The starting design is a helical minibinder of 82 residues, and its target is an NlpC/P60 domain-containing protein from Acinetobacter.

Target sequence: MSEFNLQLLSLFEKHYDVQNYHCVHFVIDAAKYLFNKDYSKNFIGLTASLNDAIQTSRKTVIRNKHIKEPKNGCIVLMTSLTGSNHVGLFYGRKVLHLSETGTQYLSINCLKQFYTRFRYYEPLAHL

Starting design: MEELEDRFFDIMFRLFMEALSGSDDDDDVEEAYRDFEELISSGFPPDVVLRFMRLFSFFRRNPGLSNSEKLRRFREFLESLA

All structures and binding effects described here are inferred by computation, and none has been observed experimentally.

Binder helix 1 lies across the site. Its Phe9, Phe13, Phe16 and Leu20 rest on the target's N-terminal stretch, from Met1 to Phe12, while Met17 bridges target Phe12 and the strand residues Tyr91, Leu96 and Tyr105. Binder helix 4 sets Leu71, Phe74, Arg75 and Leu78 around target Leu9. Along a polar edge, the binder's Glu18, Asp28 and Glu31 form salt bridges in the region of target Arg93 and Lys94.

Each mutant carries one or more substitutions in the binder and is compared with the parent, the best design up to that point.

## Phe9Ala

Phe9Ala comes out behind in the prediction. In the parent, this helix 1 ring lies against target Met1 and Asn5. Alanine leaves only a methyl group, so lost nonpolar surface is a likely cause, though the mutant cannot be placed reliably on the target.

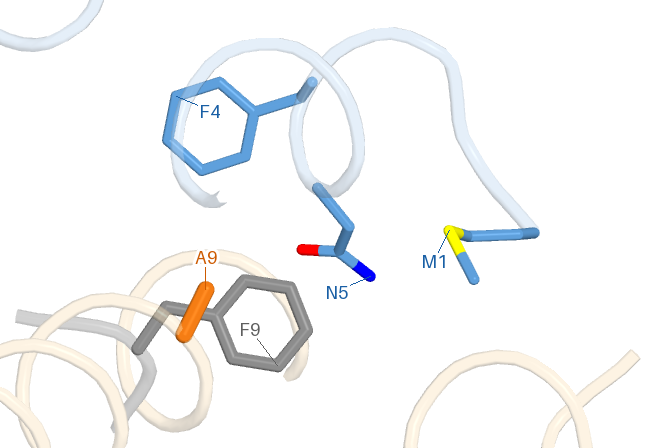
Phe9Ala near target Met1, Phe4 and Asn5, with the old side chain gray, the new one orange and target residues blue. Dashes in these pictures mark polar contacts in a single prediction; the text follows the consensus of the predictions, so the two can differ.

## Leu78Met

With Leu78Met, the mutant comes out level with the parent. This helix 4 position trades contact with target Leu6 and Leu9 for contact with Met1. One hydrophobic contact patch seems to serve about as well as the other, and leucine stays.

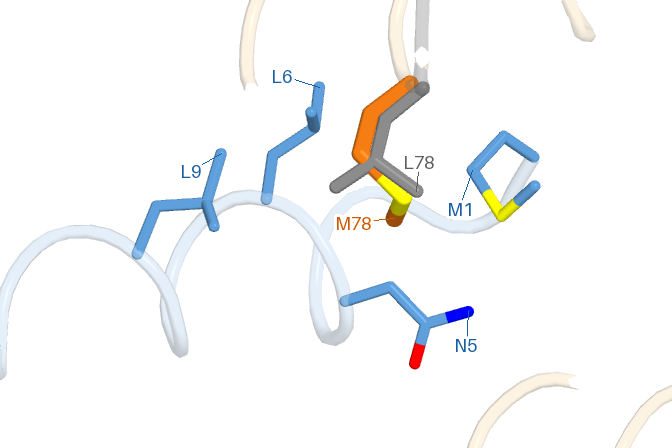
Leu78Met with target Met1, Asn5, Leu6 and Leu9.

## Glu18Ser

Glu18Ser comes out ahead in the prediction and becomes the parent. The helix 1 glutamate lies against target Lys94 and Tyr105 and forms a salt bridge with the lysine, whereas serine simply hydrogen-bonds to Lys94. A short polar group may satisfy the lysine without the cost of confining a long, charged side chain.

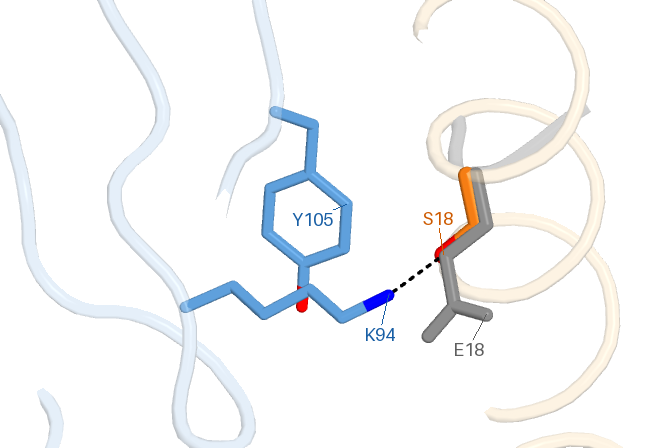
Glu18Ser beside target Lys94 and Tyr105.

## Arg14Lys

The prediction for Arg14Lys is about even with the parent, so arginine remains. Both side chains reach from helix 1 to lie on target Tyr91 and Tyr105. Each offers a long aliphatic stem and a positive tip, features that suit aromatic rings.

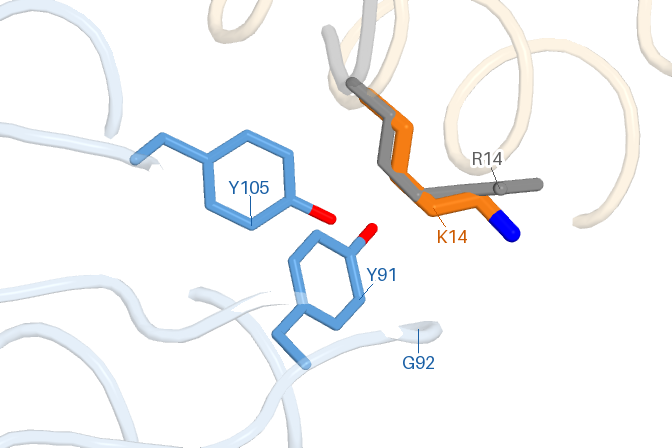
Arg14Lys with target Tyr91, Gly92 and Tyr105.

## Met17Leu, Ser18Trp, Ser21Asp and Glu31Asp

Together, Met17Leu, Ser18Trp, Ser21Asp and Glu31Asp come out far behind. No dependable bound arrangement emerges. The substitutions disturb the binder's Met17 among the target's aromatic residues, the hydrogen bonds from Ser18 to target Lys94 and from Ser21 to the target Tyr105 backbone, and Glu31's salt bridge with target Arg93. Their individual effects cannot be separated.

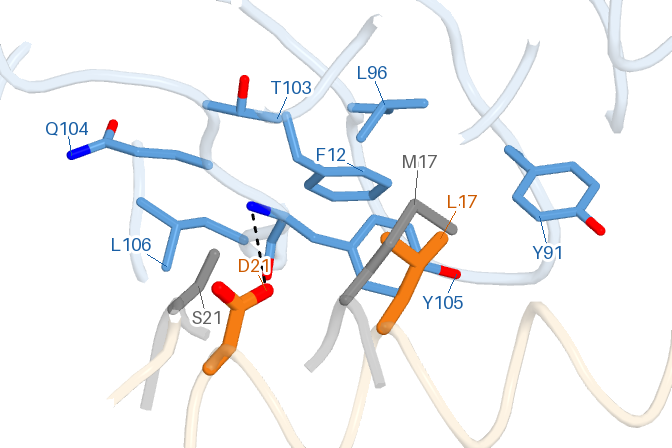
Met17Leu and Ser21Asp amid target residues including Phe12, Tyr91, Leu96 and Tyr105.

## Met17Phe

Met17Phe puts the mutant far ahead in the prediction and is carried forward. The ring keeps methionine's contacts with target Phe12, Tyr91, Leu96 and Tyr105 and also reaches Leu8. A broad, rigid aromatic group probably fills this hydrophobic pocket more completely than a flexible chain.

Nearby, binder Asp10 adds a backbone hydrogen bond and closer contact with target Tyr91, and binder Phe16 meets target Leu9. Binder Leu71 loses touch with target Glu13.

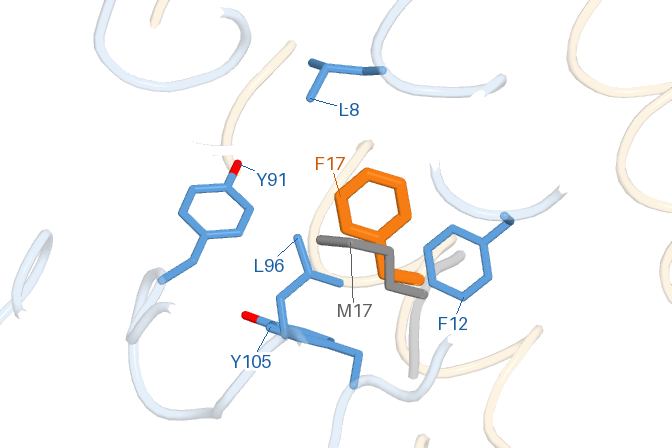
Met17Phe among target Leu8, Phe12, Tyr91, Leu96 and Tyr105.

## Phe13Tyr, Glu31Pro, Phe74Glu and Leu78Glu

The mutant combining Phe13Tyr, Glu31Pro, Phe74Glu and Leu78Glu falls far behind in the prediction. Its position on the target is uncertain. Glutamates replace hydrophobic residues that cover target Leu9, proline may distort binder helix 2, and tyrosine adds a hydroxyl to the ring beside target Asn5 and Leu8. Any of these could contribute.

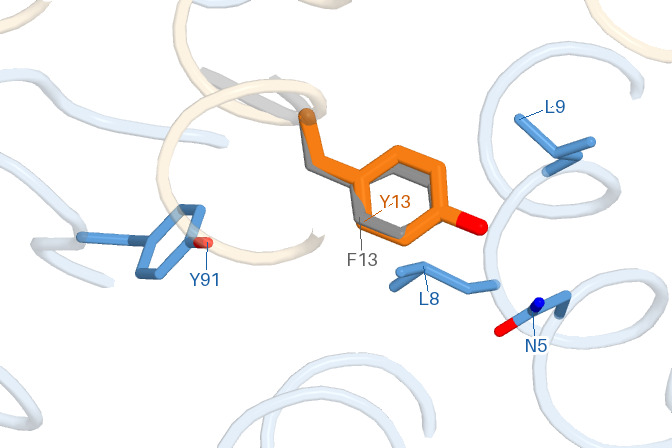
Phe13Tyr near target Asn5, Leu8, Leu9 and Tyr91.

## Phe17Ile

Phe17Ile comes out far behind the parent. Isoleucine still touches target Phe12, Tyr91 and Tyr105 but misses Leu8 and Leu96, suggesting that a short, branched side chain underfills the pocket. Binder Phe9 and Phe13 pick up other hydrophobic contacts, while binder Asp10 loses its backbone hydrogen bond to target Tyr91.

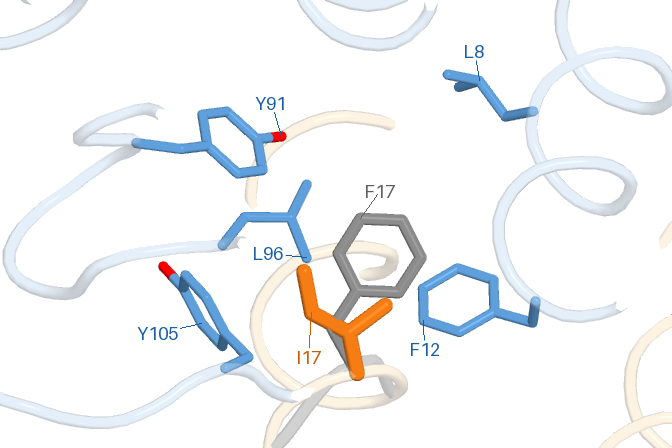
Phe17Ile with target Leu8, Phe12, Tyr91, Leu96 and Tyr105.

## Leu71Phe

The prediction places Leu71Phe far behind. From helix 4, leucine contacts target Leu9 and Phe12. Phenylalanine keeps Leu9 but meets Glu13 instead of Phe12, and binder Phe13 gains contact with target Leu9. The ring may fit this spot poorly, although such modest contact changes do not fully explain the size of the drop.

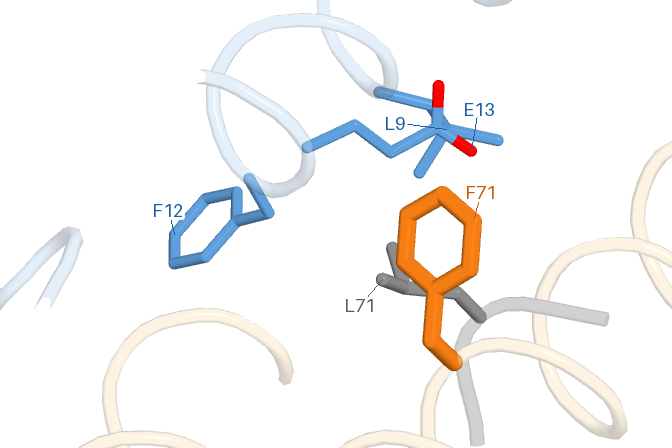
Leu71Phe beside target Leu9, Phe12 and Glu13.

## Glu5Ser, Phe9Met, Glu31Lys and Leu71Ala

Glu5Ser, Phe9Met, Glu31Lys and Leu71Ala jointly come out far behind in the prediction. Ser5 and Met9 give up contact with target Met1, Lys31 cannot form the salt bridge with target Arg93, and Ala71 keeps target Phe12 but loses Leu9. Binder Asp10 also lets go of target Tyr91 entirely. New hydrophobic contacts from binder Phe13, Phe16 and Leu20 apparently do not compensate, and no single substitution can be blamed.

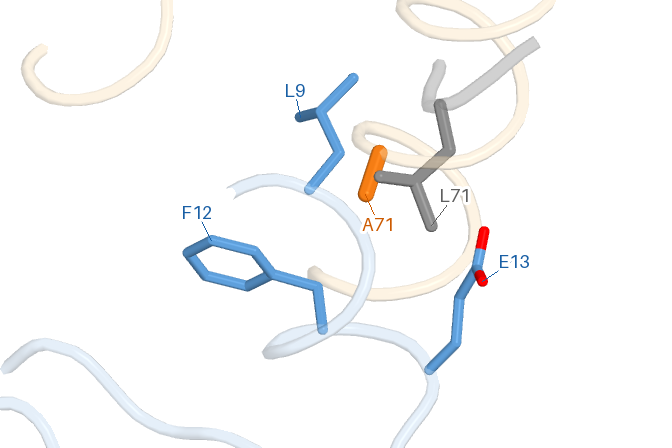
Leu71Ala with target Leu9, Phe12 and Glu13.

## Arg14Asp

With Arg14Asp, the mutant lands far behind the parent. Aspartate touches and hydrogen-bonds to target Tyr105 but no longer reaches Tyr91. Binder Phe17 loses target Leu96, while helix 4 gains contacts with target Asn5 and Leu6. Since lysine is tolerated here, the position probably needs length, positive charge or both.

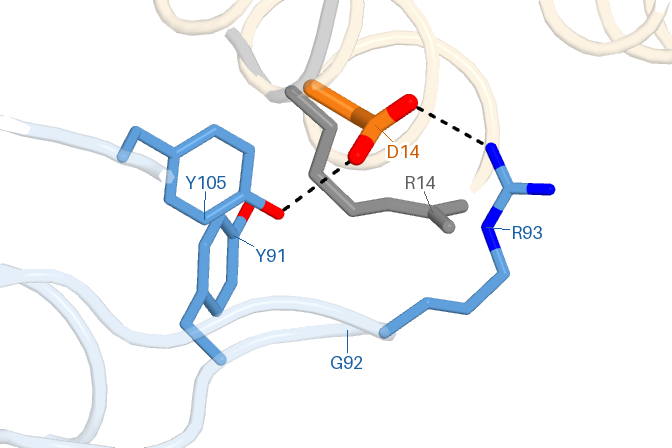
Arg14Asp near target Tyr91, Gly92, Arg93 and Tyr105.

## Glu31Gln

Glu31Gln comes out level in the prediction and is not kept. The helix 2 glutamate forms a salt bridge with target Arg93, while glutamine makes no lasting contact. That charge pair therefore seems to add little, perhaps because water competes for both partners.

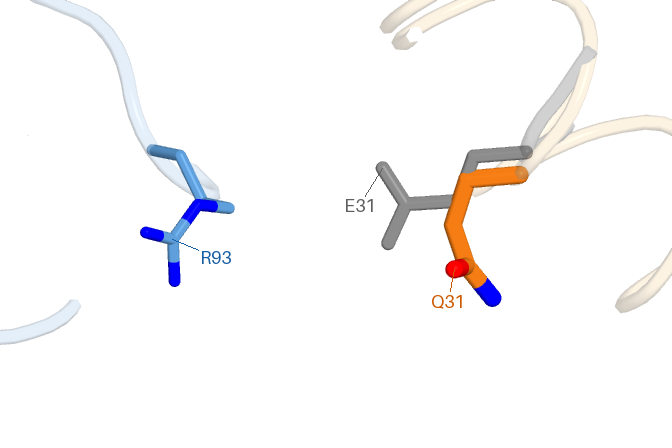
Glu31Gln and target Arg93.

## Asp28Glu, Phe59Leu, Leu71Ile and Phe74Ile

The combination of Asp28Glu, Phe59Leu, Leu71Ile and Phe74Ile comes out ahead, and the new parent takes all four. In helix 2, Glu28 preserves the salt bridge to target Lys94. Position 59, in helix 3, has no sustained target contact before or after. Ile71 retains target Leu9 and Phe12 and adds Glu13, while Ile74 stays on Leu9. Binder Phe16 and Arg75 both lose contact with target Leu9.

The isoleucines may fit helix 4 more snugly against the target helix, but the predicted gain can only be assigned to the set.

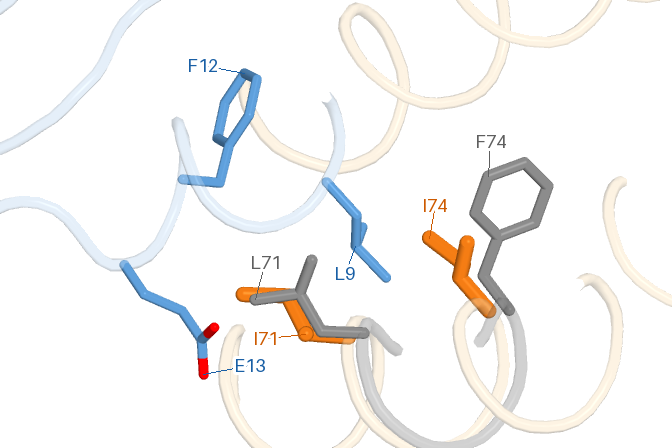
Leu71Ile and Phe74Ile against target Leu9, Phe12 and Glu13.

## Ala82Gln

Ala82Gln neither gains nor loses ground in the prediction, and alanine stays. This C-terminal residue only grazes target Met1, and glutamine finds no regular partner. Binder Arg14 picks up contact with target Gly92, to no evident benefit.

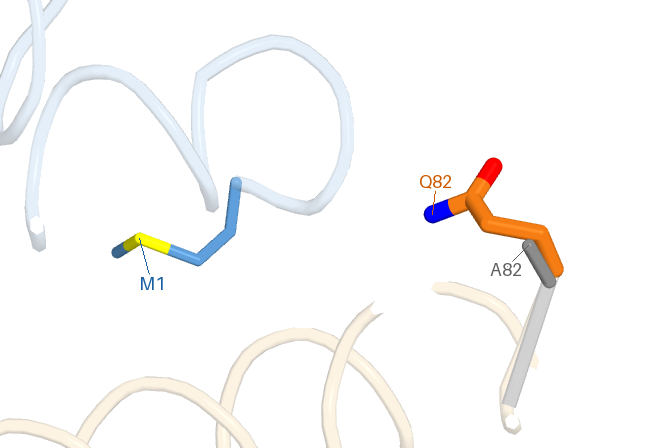
Ala82Gln near target Met1.

## Ser41Arg

Ser41Arg finishes even with the parent and is set aside. Neither side chain at this helix 2 position holds a contact with the target, which probably explains why the added size and charge matter so little. Binder Arg14 again touches target Gly92.

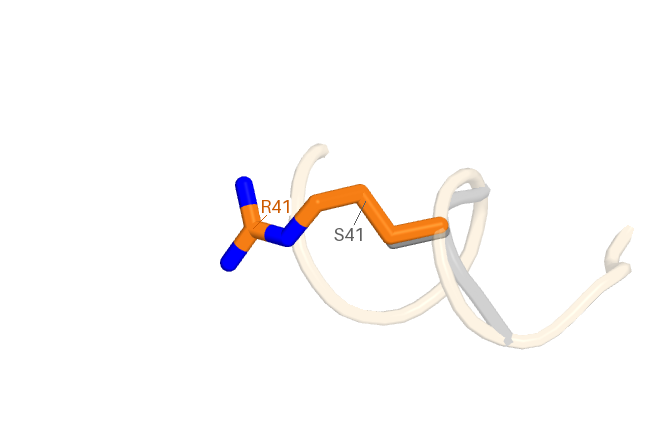
Ser41Arg, with no target residue close enough to be drawn.

## Ser23Glu

In the prediction, Ser23Glu comes out behind. The loop serine hydrogen-bonds to target Lys94 through both backbone and side chain, and also to the target Tyr105 backbone. Glutamate keeps only its backbone bond to Lys94, reaching instead toward target Leu106 and Cys110 and hydrogen-bonding to Ser107. Serine's compact network appears to be worth more than these new contacts.

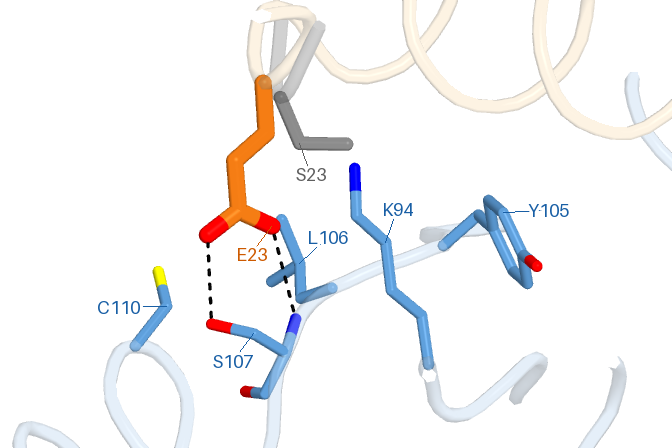
Ser23Glu with target Lys94, Tyr105, Leu106, Ser107 and Cys110.

## Phe13Tyr, Phe17Leu, Ser18Asp and Glu28Lys

A mutant with Phe13Tyr, Phe17Leu, Ser18Asp and Glu28Lys comes out far behind in the prediction. No trustworthy complex is obtained. Leucine removes the ring from the pocket, and lysine puts a positive charge where Glu28 pairs with target Lys94. The binder's contacts from Phe13 to target Asn5 and Leu8, and from Ser18 to Lys94, may also suffer. Which matters most is unresolved.

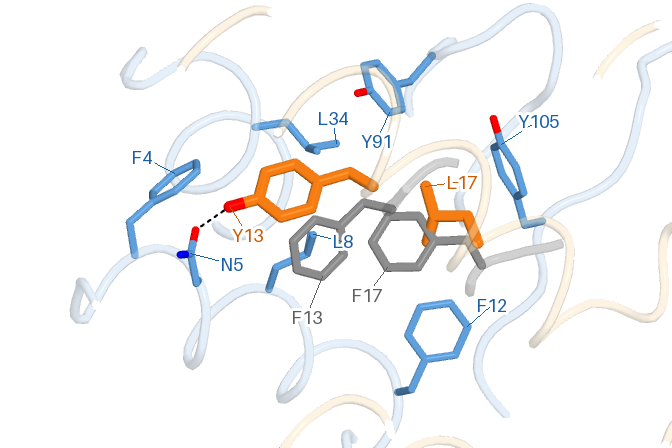
Phe17Leu and Phe13Tyr among target residues including Asn5, Leu8, Phe12, Tyr91 and Tyr105.

## The resulting design

The best design overall carries Met17Phe, Glu18Ser, Asp28Glu, Phe59Leu, Leu71Ile and Phe74Ile. It comes out far ahead of the starting design in the prediction, with a confidently modelled interface.

Final sequence: MEELEDRFFDIMFRLFFSALSGSDDDDEVEEAYRDFEELISSGFPPDVVLRFMRLFSFLRRNPGLSNSEKIRRIREFLESLA

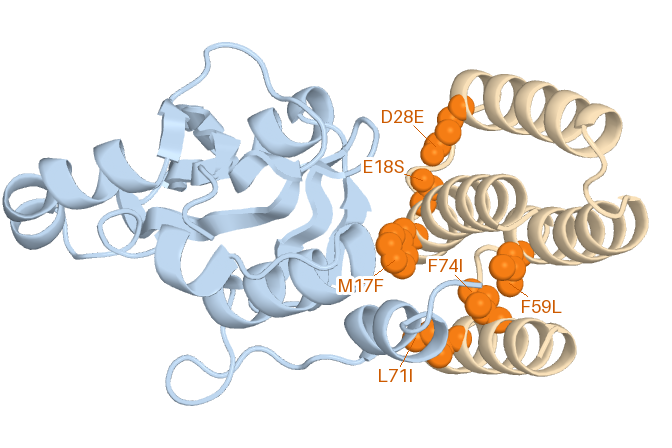
The final complex, with the target pale blue, the binder pale orange and side chains that differ from the start as orange spheres.

## What the target wants

Above all, the predictions favor an aromatic ring at binder position 17, filling the pocket formed by target Leu8, Phe12, Tyr91, Leu96 and Tyr105. Phenylalanine does far better there than methionine or isoleucine. Along the same helix, they favor keeping Phe9 against target Met1 and Asn5, and a long, positive residue at position 14 over target Tyr91. Binder Asp10 and Phe13 also hold contacts in the best design, though neither is tested alone.

Around target Leu9, the favored design presents medium-sized aliphatic side chains: isoleucine at binder positions 71 and 74, and leucine at 78, where methionine is also tolerated.

Near target Lys94 and Tyr105, the predictions favor small hydrogen-bonding residues, with serine preferred to glutamate at binder positions 18 and 23. The best design also retains Ser21 and an acidic residue at 28. The salt bridge from binder Glu31 appears dispensable, and the substitutions tried at 41 and 82 make little difference.

The clearest things to avoid, on these predictions, are isoleucine at binder position 17, aspartate at 14 and phenylalanine at 71, followed by alanine at 9 and glutamate at 23.